A nanobody against Bacillus subtilis frataxin

The nanobody covers one face of a helix near the C-terminus of the intracellular iron chaperone frataxin from Bacillus subtilis. Hydrophobic side chains sit among charged ones there, bordered by loops, a strand and a second helix. All structures and outcomes here are computed predictions, not measurements.

Target sequence: MDVFSEYLAGIADPFHRERTEEVLTWIKNKYPNLHTEIKWNQPMFTDHGTFIIGFSVSKKHLAVAPEKVTIAHVEDDIVKAGYDYTEQLIRIPWNGPVDYTLLEKMIEFNILDKADCSTFWRK

Starting binder: EVQLVESGGGLVQPGGSLTLSCAASGFAVSEFVMAWYRQAPGKKRELVAYISISGIILYMKSVKGRFTISRDNAKNSVYLQMNSLRAEDTAVYYCAARDFIRGLLYWGQGTLVTVSS

This is the structural model for those sequences.
């Protein structure tokens, strides 16, 4: 049973739903050992009980939450991708391309940096 | 059998340089994400740098510009060139190999680096 199926069905805009499904599926295929779950009504991936990356949908963008430390590490890559961002979120516009190299960097950095992490969030 | 063996640690003065080596057996370093970690006394083990399968390199901010990671596929080895060493670089350094598809993670035994006058 795909834990994301009900979440995706709740996305009213079919283009937003399809894009979100594409991104989540890409991650599941590339990092099959990450655990998939819904928390706070958001799809997310965890490793050994620690948060790796999460997503949320808004009117204008797919928001990516990779934790504050990771945004700081990939800031130049975010700027190069042309995405708006905060300290905690990266905003992928629906009408632009998904930068999968940036996603790969953030996911791999978090898996590697949190190898010994025993809590859900970085402390 | 998989092994990662680190070498090249030692005592060095602040501002000095060391090269750490990690010799791998039982797998090809080109097929894994290869990383260096370190653990200072009383601290948690932390990531230092890694080189991905595709050759993407990342350094933690504390070492960027001073350390260089490299991979030699012919020698099946990974290196960490450490320049401009500081007392806070004192730690046991570990080589690690990660396969994200199979979920494999291998660790070396560690090599001690002491930066002290």
């Amino acid at each position: 049973m795909d834990v994301f199926s009900e979440y995706l069905a709740g996305i009213a805009d079919p283009f937003h739903r399809e894009r979100t499904e594409e991104v989540l599926t890409w991650i599941k295929n590339k990092y099959p050992n990450l655990h998939t779950e819904i928390k706070w009504n958001q799809p997310m991936f965890t490793d050994h009980g620690t948060f790796i990356i999460g997503f949320s949908v808004s009117k204008k963008h797919l928001a990516v939450a990779p934790e504050k430390v990771t945004i700081a590490h990939v800031e130049d890559d975010i700027v190069k991708a042309g995405y708006d961002y905060t300290e905690q979120l990266i905003r992928i516009p629906w009408n632009g391309p998904v930068d999968y190299t940036l996603l790969e960097k953030m996911i791999e950095f978090n898996i590697l940096d949190k190898a010994d992490c025993s809590t859900f969030w970085r402390k | 059998e998989v092994q990662l063996v680190e070498s090249g640690g030692g005592l060095v003065q602040p501002g000095g340089s060391l090269t750490l080596s990690c010799a791998a057996s039982g797998f090809a370093v080109s097929e894994f994400v290869m990383a260096w970690y370190r653990q200072a006394p009383g601290k948690k083990r932390e990531l230092v740098a890694y080189i991905s399968i595709s050759g993407i390199i990342l350094y933690m901010k504390s070492v960027k510009g001073r350390f260089t990671i490299s991979r030699d596929n012919a020698k099946n080895s990974v290196y960490l060139q450490m320049n401009s060493l500081r007392a806070e670089d004192t730690a046991v350094y570990y080589c690690a190999a990660r396969d994200f598809i199979r979920g494999l993670l291998y660790w070396g035994q560690g090599t001690l680096v002491t930066v002290s006058s």

Numbering is sequential along each chain, with no antibody scheme. Initially, binder Tyr37, Leu47, Tyr50 and Phe100 gather around target Leu112, while binder Arg45 and Arg98 form salt bridges with target Asp116 and Asp47, respectively. Each variant is made from and compared with the baseline, the best design so far.

Bearing V33I, S54T and L105F, the binder has about the same predicted strength. In CDR1, Ile33 rests on target Leu112, which valine only grazed, and in CDR3, Phe105 reaches target Ala115. Position 54 makes no steady contact. Lost packing on target Phe109 and Lys105 may offset the gains. The baseline stays.

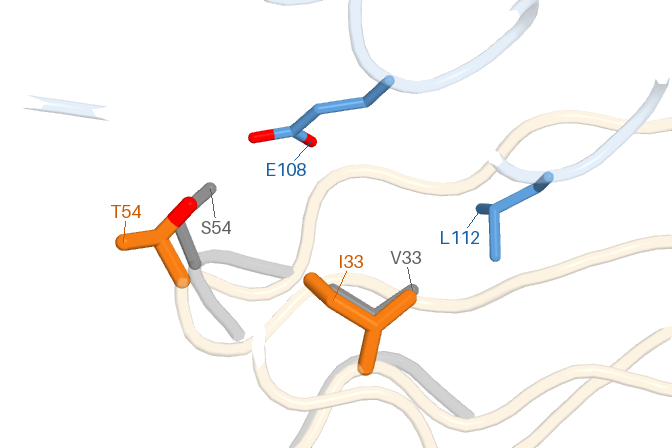
V33I and S54T with target Glu108 and Leu112, showing old side chains in gray, new ones in orange and target residues in blue. In every panel, a dashed line is a polar contact in that particular model; only those that persist from model to model count as bonds in the text.

If the binder is edited by L58M, it is expected to bind more strongly. This CDR2 side chain moves from target Phe109 to His73, whose ring may suit flexible methionine in this setting. The swap is carried forward.

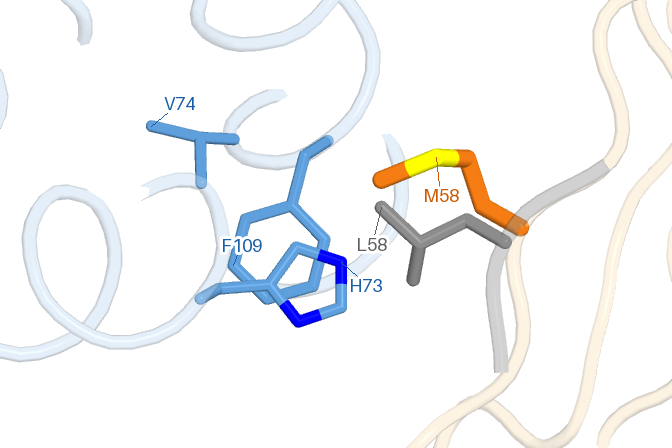
L58M with target His73, Val74 and Phe109.

With I56P, M58L and F100L, the modelled grip is about as tight as before. Pro56 in CDR2 loses target Lys105, Leu58 keeps target His73, and the smaller Leu100 in CDR3 keeps target Tyr31, Glu108 and Ile111 but loses Leu112. A new hydrogen bond from binder Ser52 to target Glu108 may help compensate. None is kept.

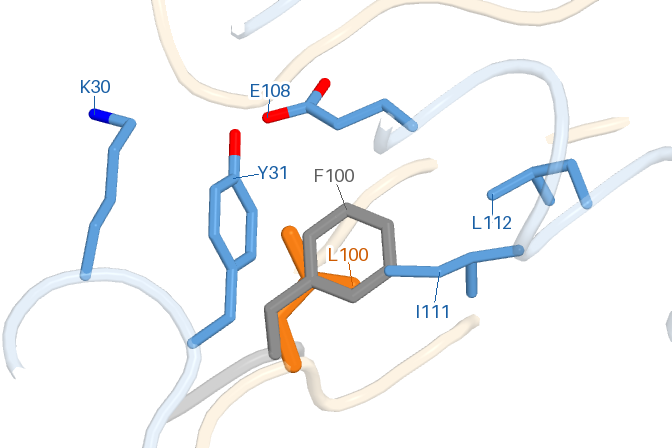
F100L with target Tyr31, Glu108, Ile111 and Leu112.

Versus the baseline, the variant with V33F, F100I and R102Y is predicted to bind far worse. Binder Ile100 gives up phenylalanine's packing on target Tyr31, Glu108, Ile111 and Leu112, while binder Phe33 shifts from target Leu112 to Glu108. CDR3 position 102 still only brushes target Asn33. Lost hydrophobic cover is a plausible cause, though no single swap can be blamed. All are dropped.

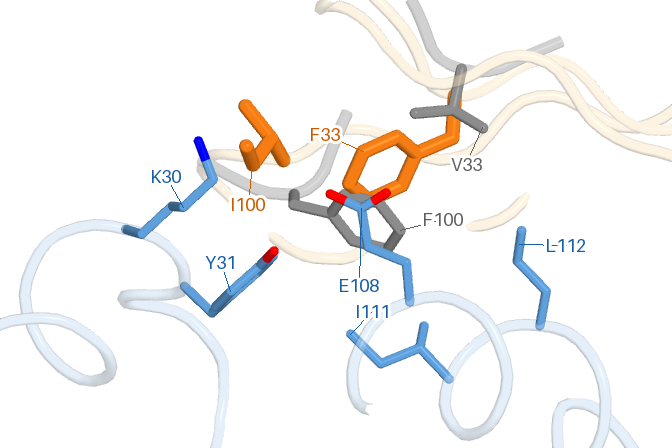
F100I and V33F with target Tyr31, Glu108, Ile111 and Leu112.

The computed affinity with M58H trails that of the baseline. Histidine keeps the packing on target His73, adds a hydrogen bond to it and reaches target Lys105, but binder Tyr50, Ile56 and Ile101 lose packing. Burying a polar ring may cost more than the hydrogen bond returns. Methionine stays.

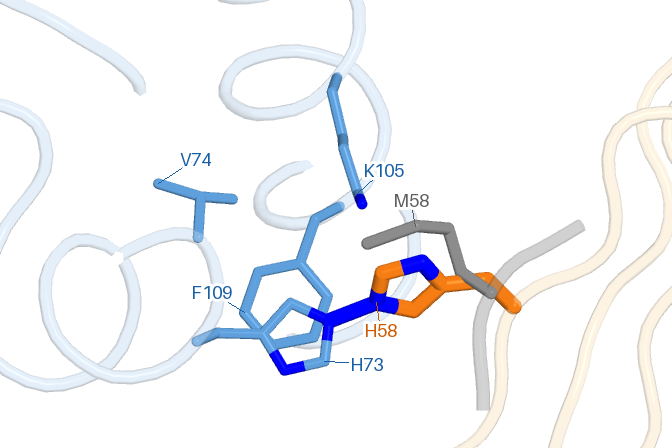
M58H with target His73, Lys105 and Phe109.

Bearing V33I, S54T and L105F, now alongside Met58, the binder is predicted to bind slightly more strongly. Ile33 adds target Glu108 to its Leu112 contact, and Thr54 hydrogen-bonds to target Glu104, which serine hardly reached. Binder Phe105 covers target Ile111, Leu112 and Ala115, where leucine had no steady contact. This fuller engagement may explain why the same swaps help here, and they enter the baseline together.

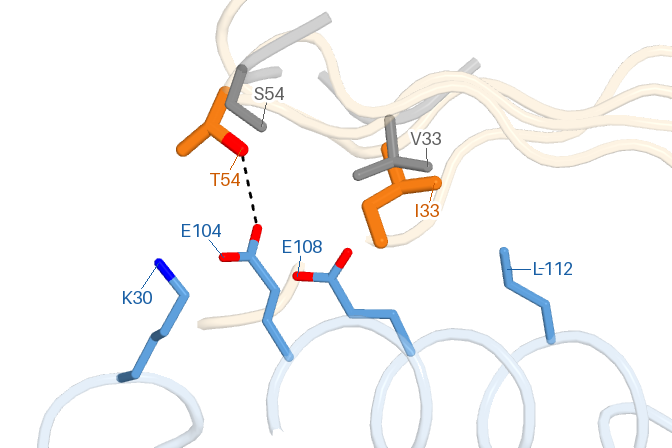
V33I and S54T with target Glu104, Glu108 and Leu112.

If edited by I101T, the binder is expected to bind about as strongly. This CDR3 residue loses its packing on target Pro32, while a backbone hydrogen bond forms between binder Phe100 and target Asn33, perhaps an even trade. Isoleucine stays.

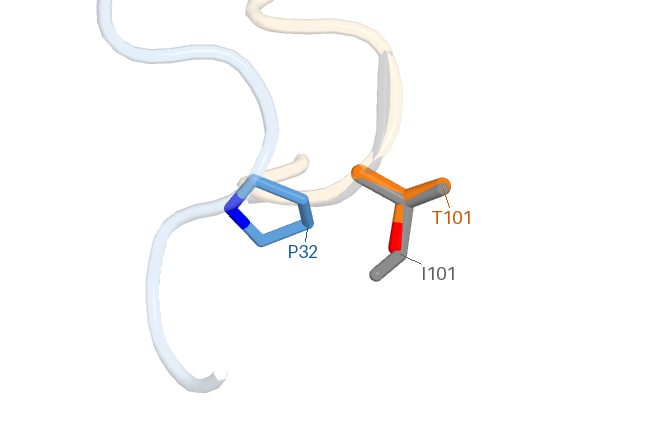
I101T with target Pro32.

The F100M variant's modelled grip is slightly tighter than before. Phenylalanine lay against target Tyr31, Glu108 and Ile111, whereas the slimmer, more flexible methionine keeps only Tyr31. The contacts do not explain the gain. Met100 joins the baseline.

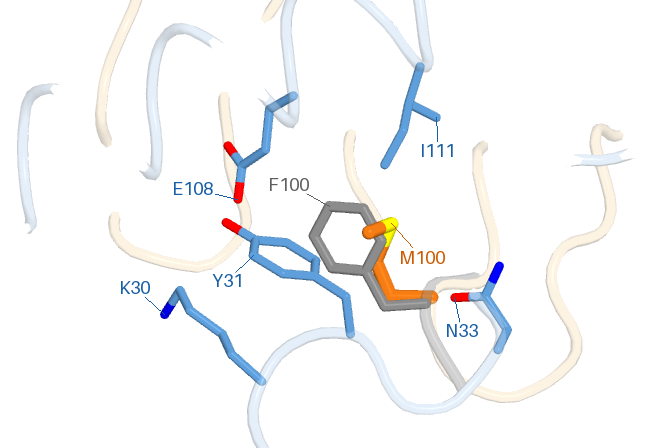
F100M with target Tyr31, Glu108 and Ile111.

Versus the baseline, A35R is predicted to bind far worse. This CDR1 alanine lies just within reach of target Leu112. With arginine, the binder cannot be placed reliably, so its contacts are unknown. A long, charged side chain probably fits poorly beside this hydrophobic patch. The swap is dropped.

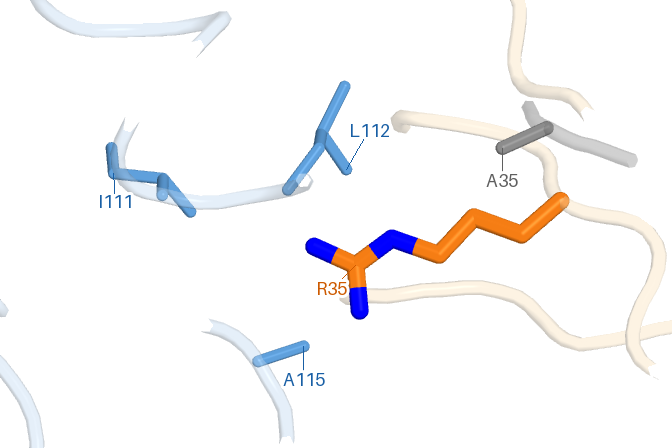
A35R with target Ile111, Leu112 and Ala115.

The computed affinity with A35I falls below the baseline's. Isoleucine presses on target Leu112, but binder Ile33 loses that same partner and binder Tyr37 loses target Ala115. The added bulk seems to displace its neighbours, and alanine stays.

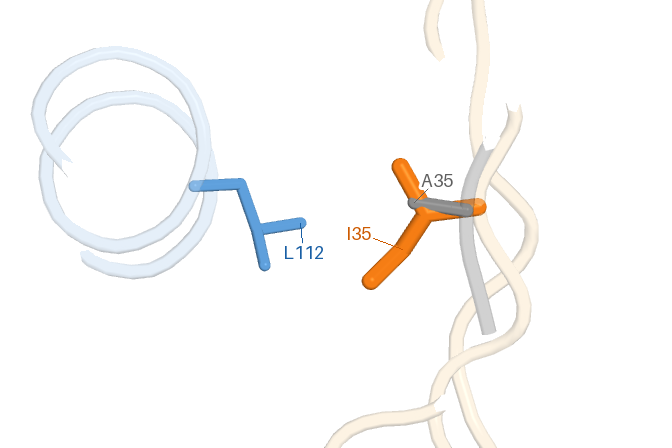
A35I with target Leu112.

Bearing I56R, the binder has roughly unchanged predicted strength. Arginine keeps isoleucine's packing on target Glu104 and Lys105 and adds salt bridges to Glu104 and Glu108. Binder Thr54 and Tyr50 lose their hydrogen bonds to the target, which may cancel the benefit of pairing charges. The baseline stands.

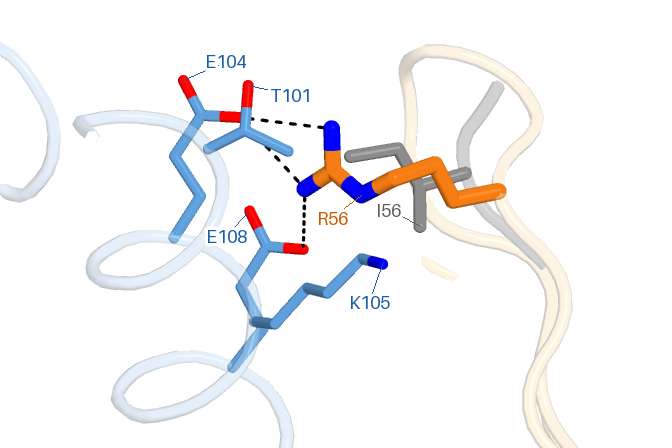
I56R with target Glu104, Lys105 and Glu108.

If edited by S52A, the binder is expected to hold about as well. This CDR2 serine only skims target Glu104 and Glu108, and alanine still skims Glu108, suggesting that the hydroxyl contributes little. Serine stays.

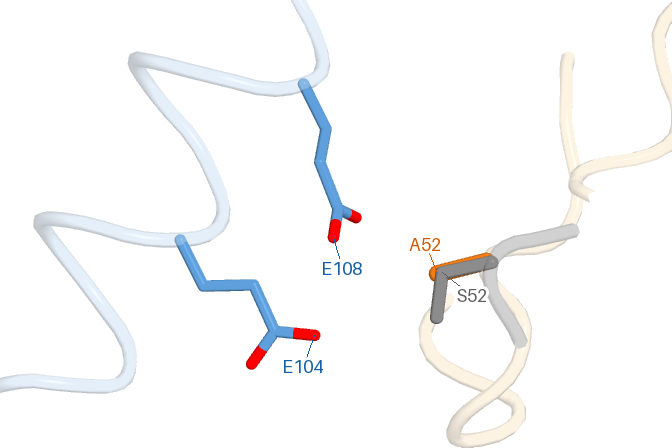
S52A with target Glu104 and Glu108.

The M58L variant's modelled grip is much the same as before. Leucine keeps target His73 and exchanges Lys105 for Phe109. Methionine's earlier advantage thus appears to depend on the surrounding residues, though it remains in the baseline.

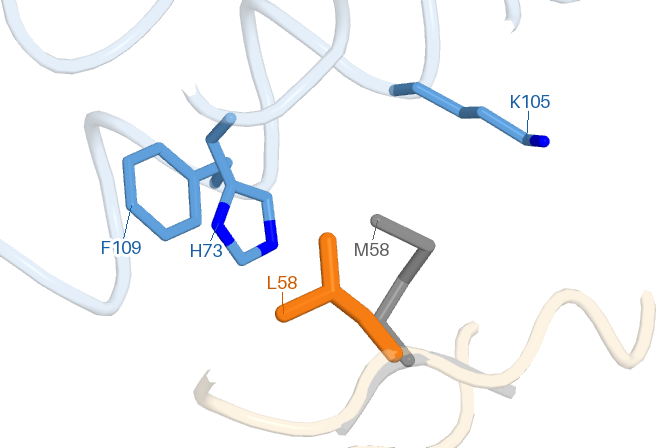
M58L with target His73, Lys105 and Phe109.

Versus the baseline, A35F is predicted to bind worse. The ring meets target Leu112 more fully than alanine, but binder Phe105 loses that contact and binder Tyr50 loses its hydrogen bond to the target Phe109 backbone. Crowding again seems likely, and the swap is dropped.

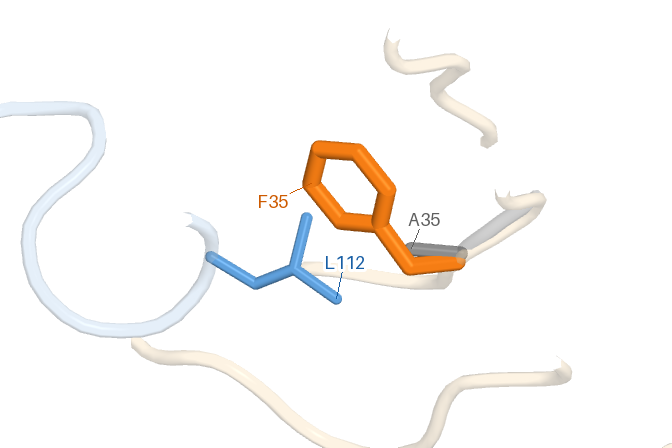
A35F with target Leu112.

The computed affinity with I56N roughly equals the baseline's. Polar asparagine gives up the packing on target Glu104 and Lys105 and only brushes Thr101 and Glu104, so that packing appears dispensable. Isoleucine stays.

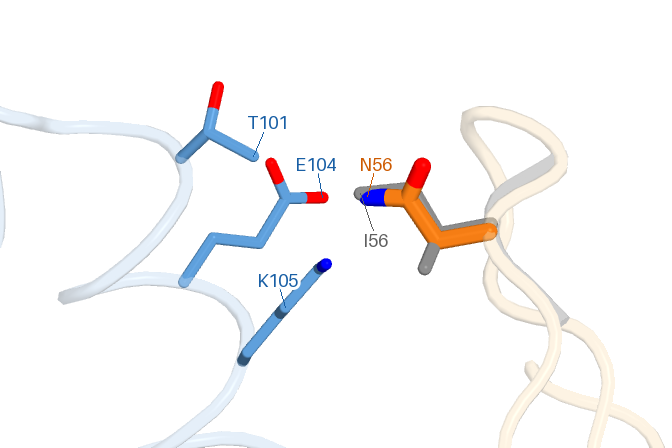
I56N with target Thr101, Glu104 and Lys105.

Bearing Y50L, Y59K and R98S, the binder is predicted to bind far less strongly. In CDR2, Leu50 keeps target Leu112 but loses tyrosine's packing on Glu108 and Phe109 and its hydrogen bond to the Phe109 backbone. In CDR3, Ser98 loses the salt bridge to target Asp47 and the packing on Ile111 and Leu112. Binder position 59 hardly meets target His73 in either form. The losses at 50 and 98 are the likelier causes, though neither is isolated. None is kept.

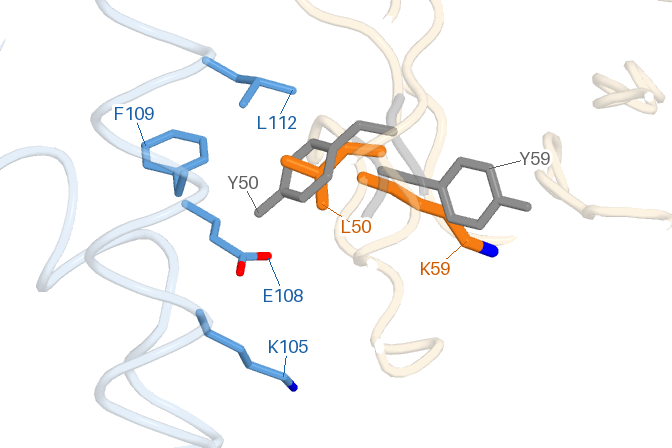
Y50L and Y59K with target Glu108, Phe109 and Leu112.

If edited by M58T, the binder is expected to bind about as strongly. The shorter threonine loses target Lys105 and only grazes His73, and binder Tyr50 and Ile56 also shed packing. The contacts do not explain why this costs so little. The baseline stays.

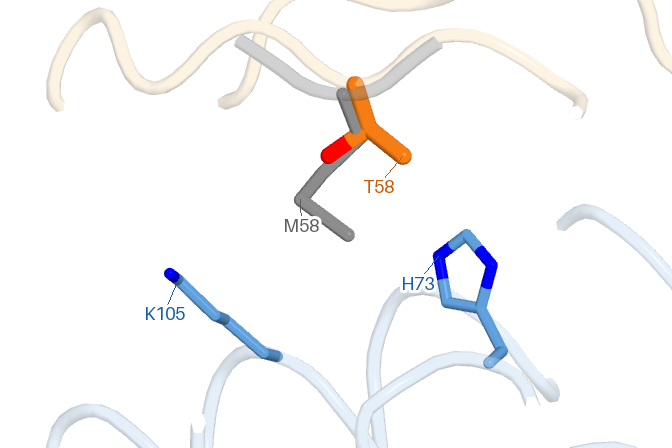
M58T with target His73 and Lys105.

The best design overall carries V33I, S54T, L58M, F100M and L105F. It is predicted to bind far better than the start, and its interface is modelled with confidence.

Final binder: EVQLVESGGGLVQPGGSLTLSCAASGFAVSEFIMAWYRQAPGKKRELVAYISITGIIMYMKSVKGRFTISRDNAKNSVYLQMNSLRAEDTAVYYCAARDMIRGLFYWGQGTLVTVSS

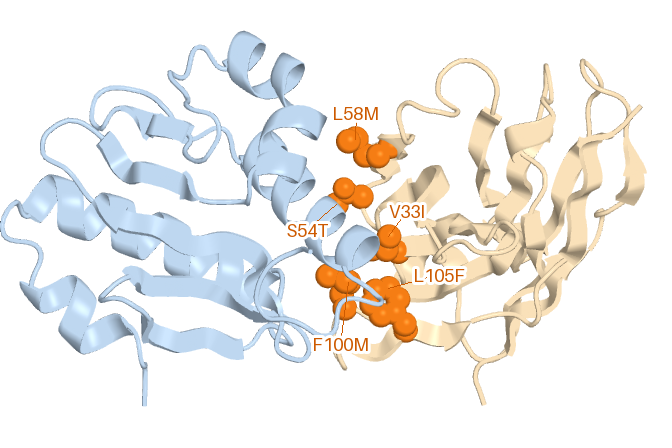
The final complex, with the target in pale blue, the binder in pale orange and side chains that differ from the start as orange spheres.

The predictions favor hydrophobic cover over target Phe109, Ile111, Leu112 and Ala115, supplied by aliphatic side chains at binder positions 33 and 47 and aromatic ones at 37, 50 and 105. Polar contacts secure this patch: binder Tyr37 and Tyr50 hydrogen-bond to the target backbone, Thr54 to target Glu104, and binder Arg45 and Arg98 pair with target aspartates. Binder Ile33, Thr54 and Phe105 are supported only as a group. Binder position 100 slightly prefers methionine to phenylalanine against target Tyr31, and position 58 suits methionine, though leucine and threonine match it in the final setting. Binder positions 52, 56 and 101 tolerate the swaps tried.

The predictions also favor keeping binder position 35 small, since isoleucine, phenylalanine and especially arginine all fare worse than alanine beside target Leu112. They argue against histidine at 58, against combining V33F, F100I and R102Y, and against the set of swaps that removes both Tyr50 and Arg98 from the binder.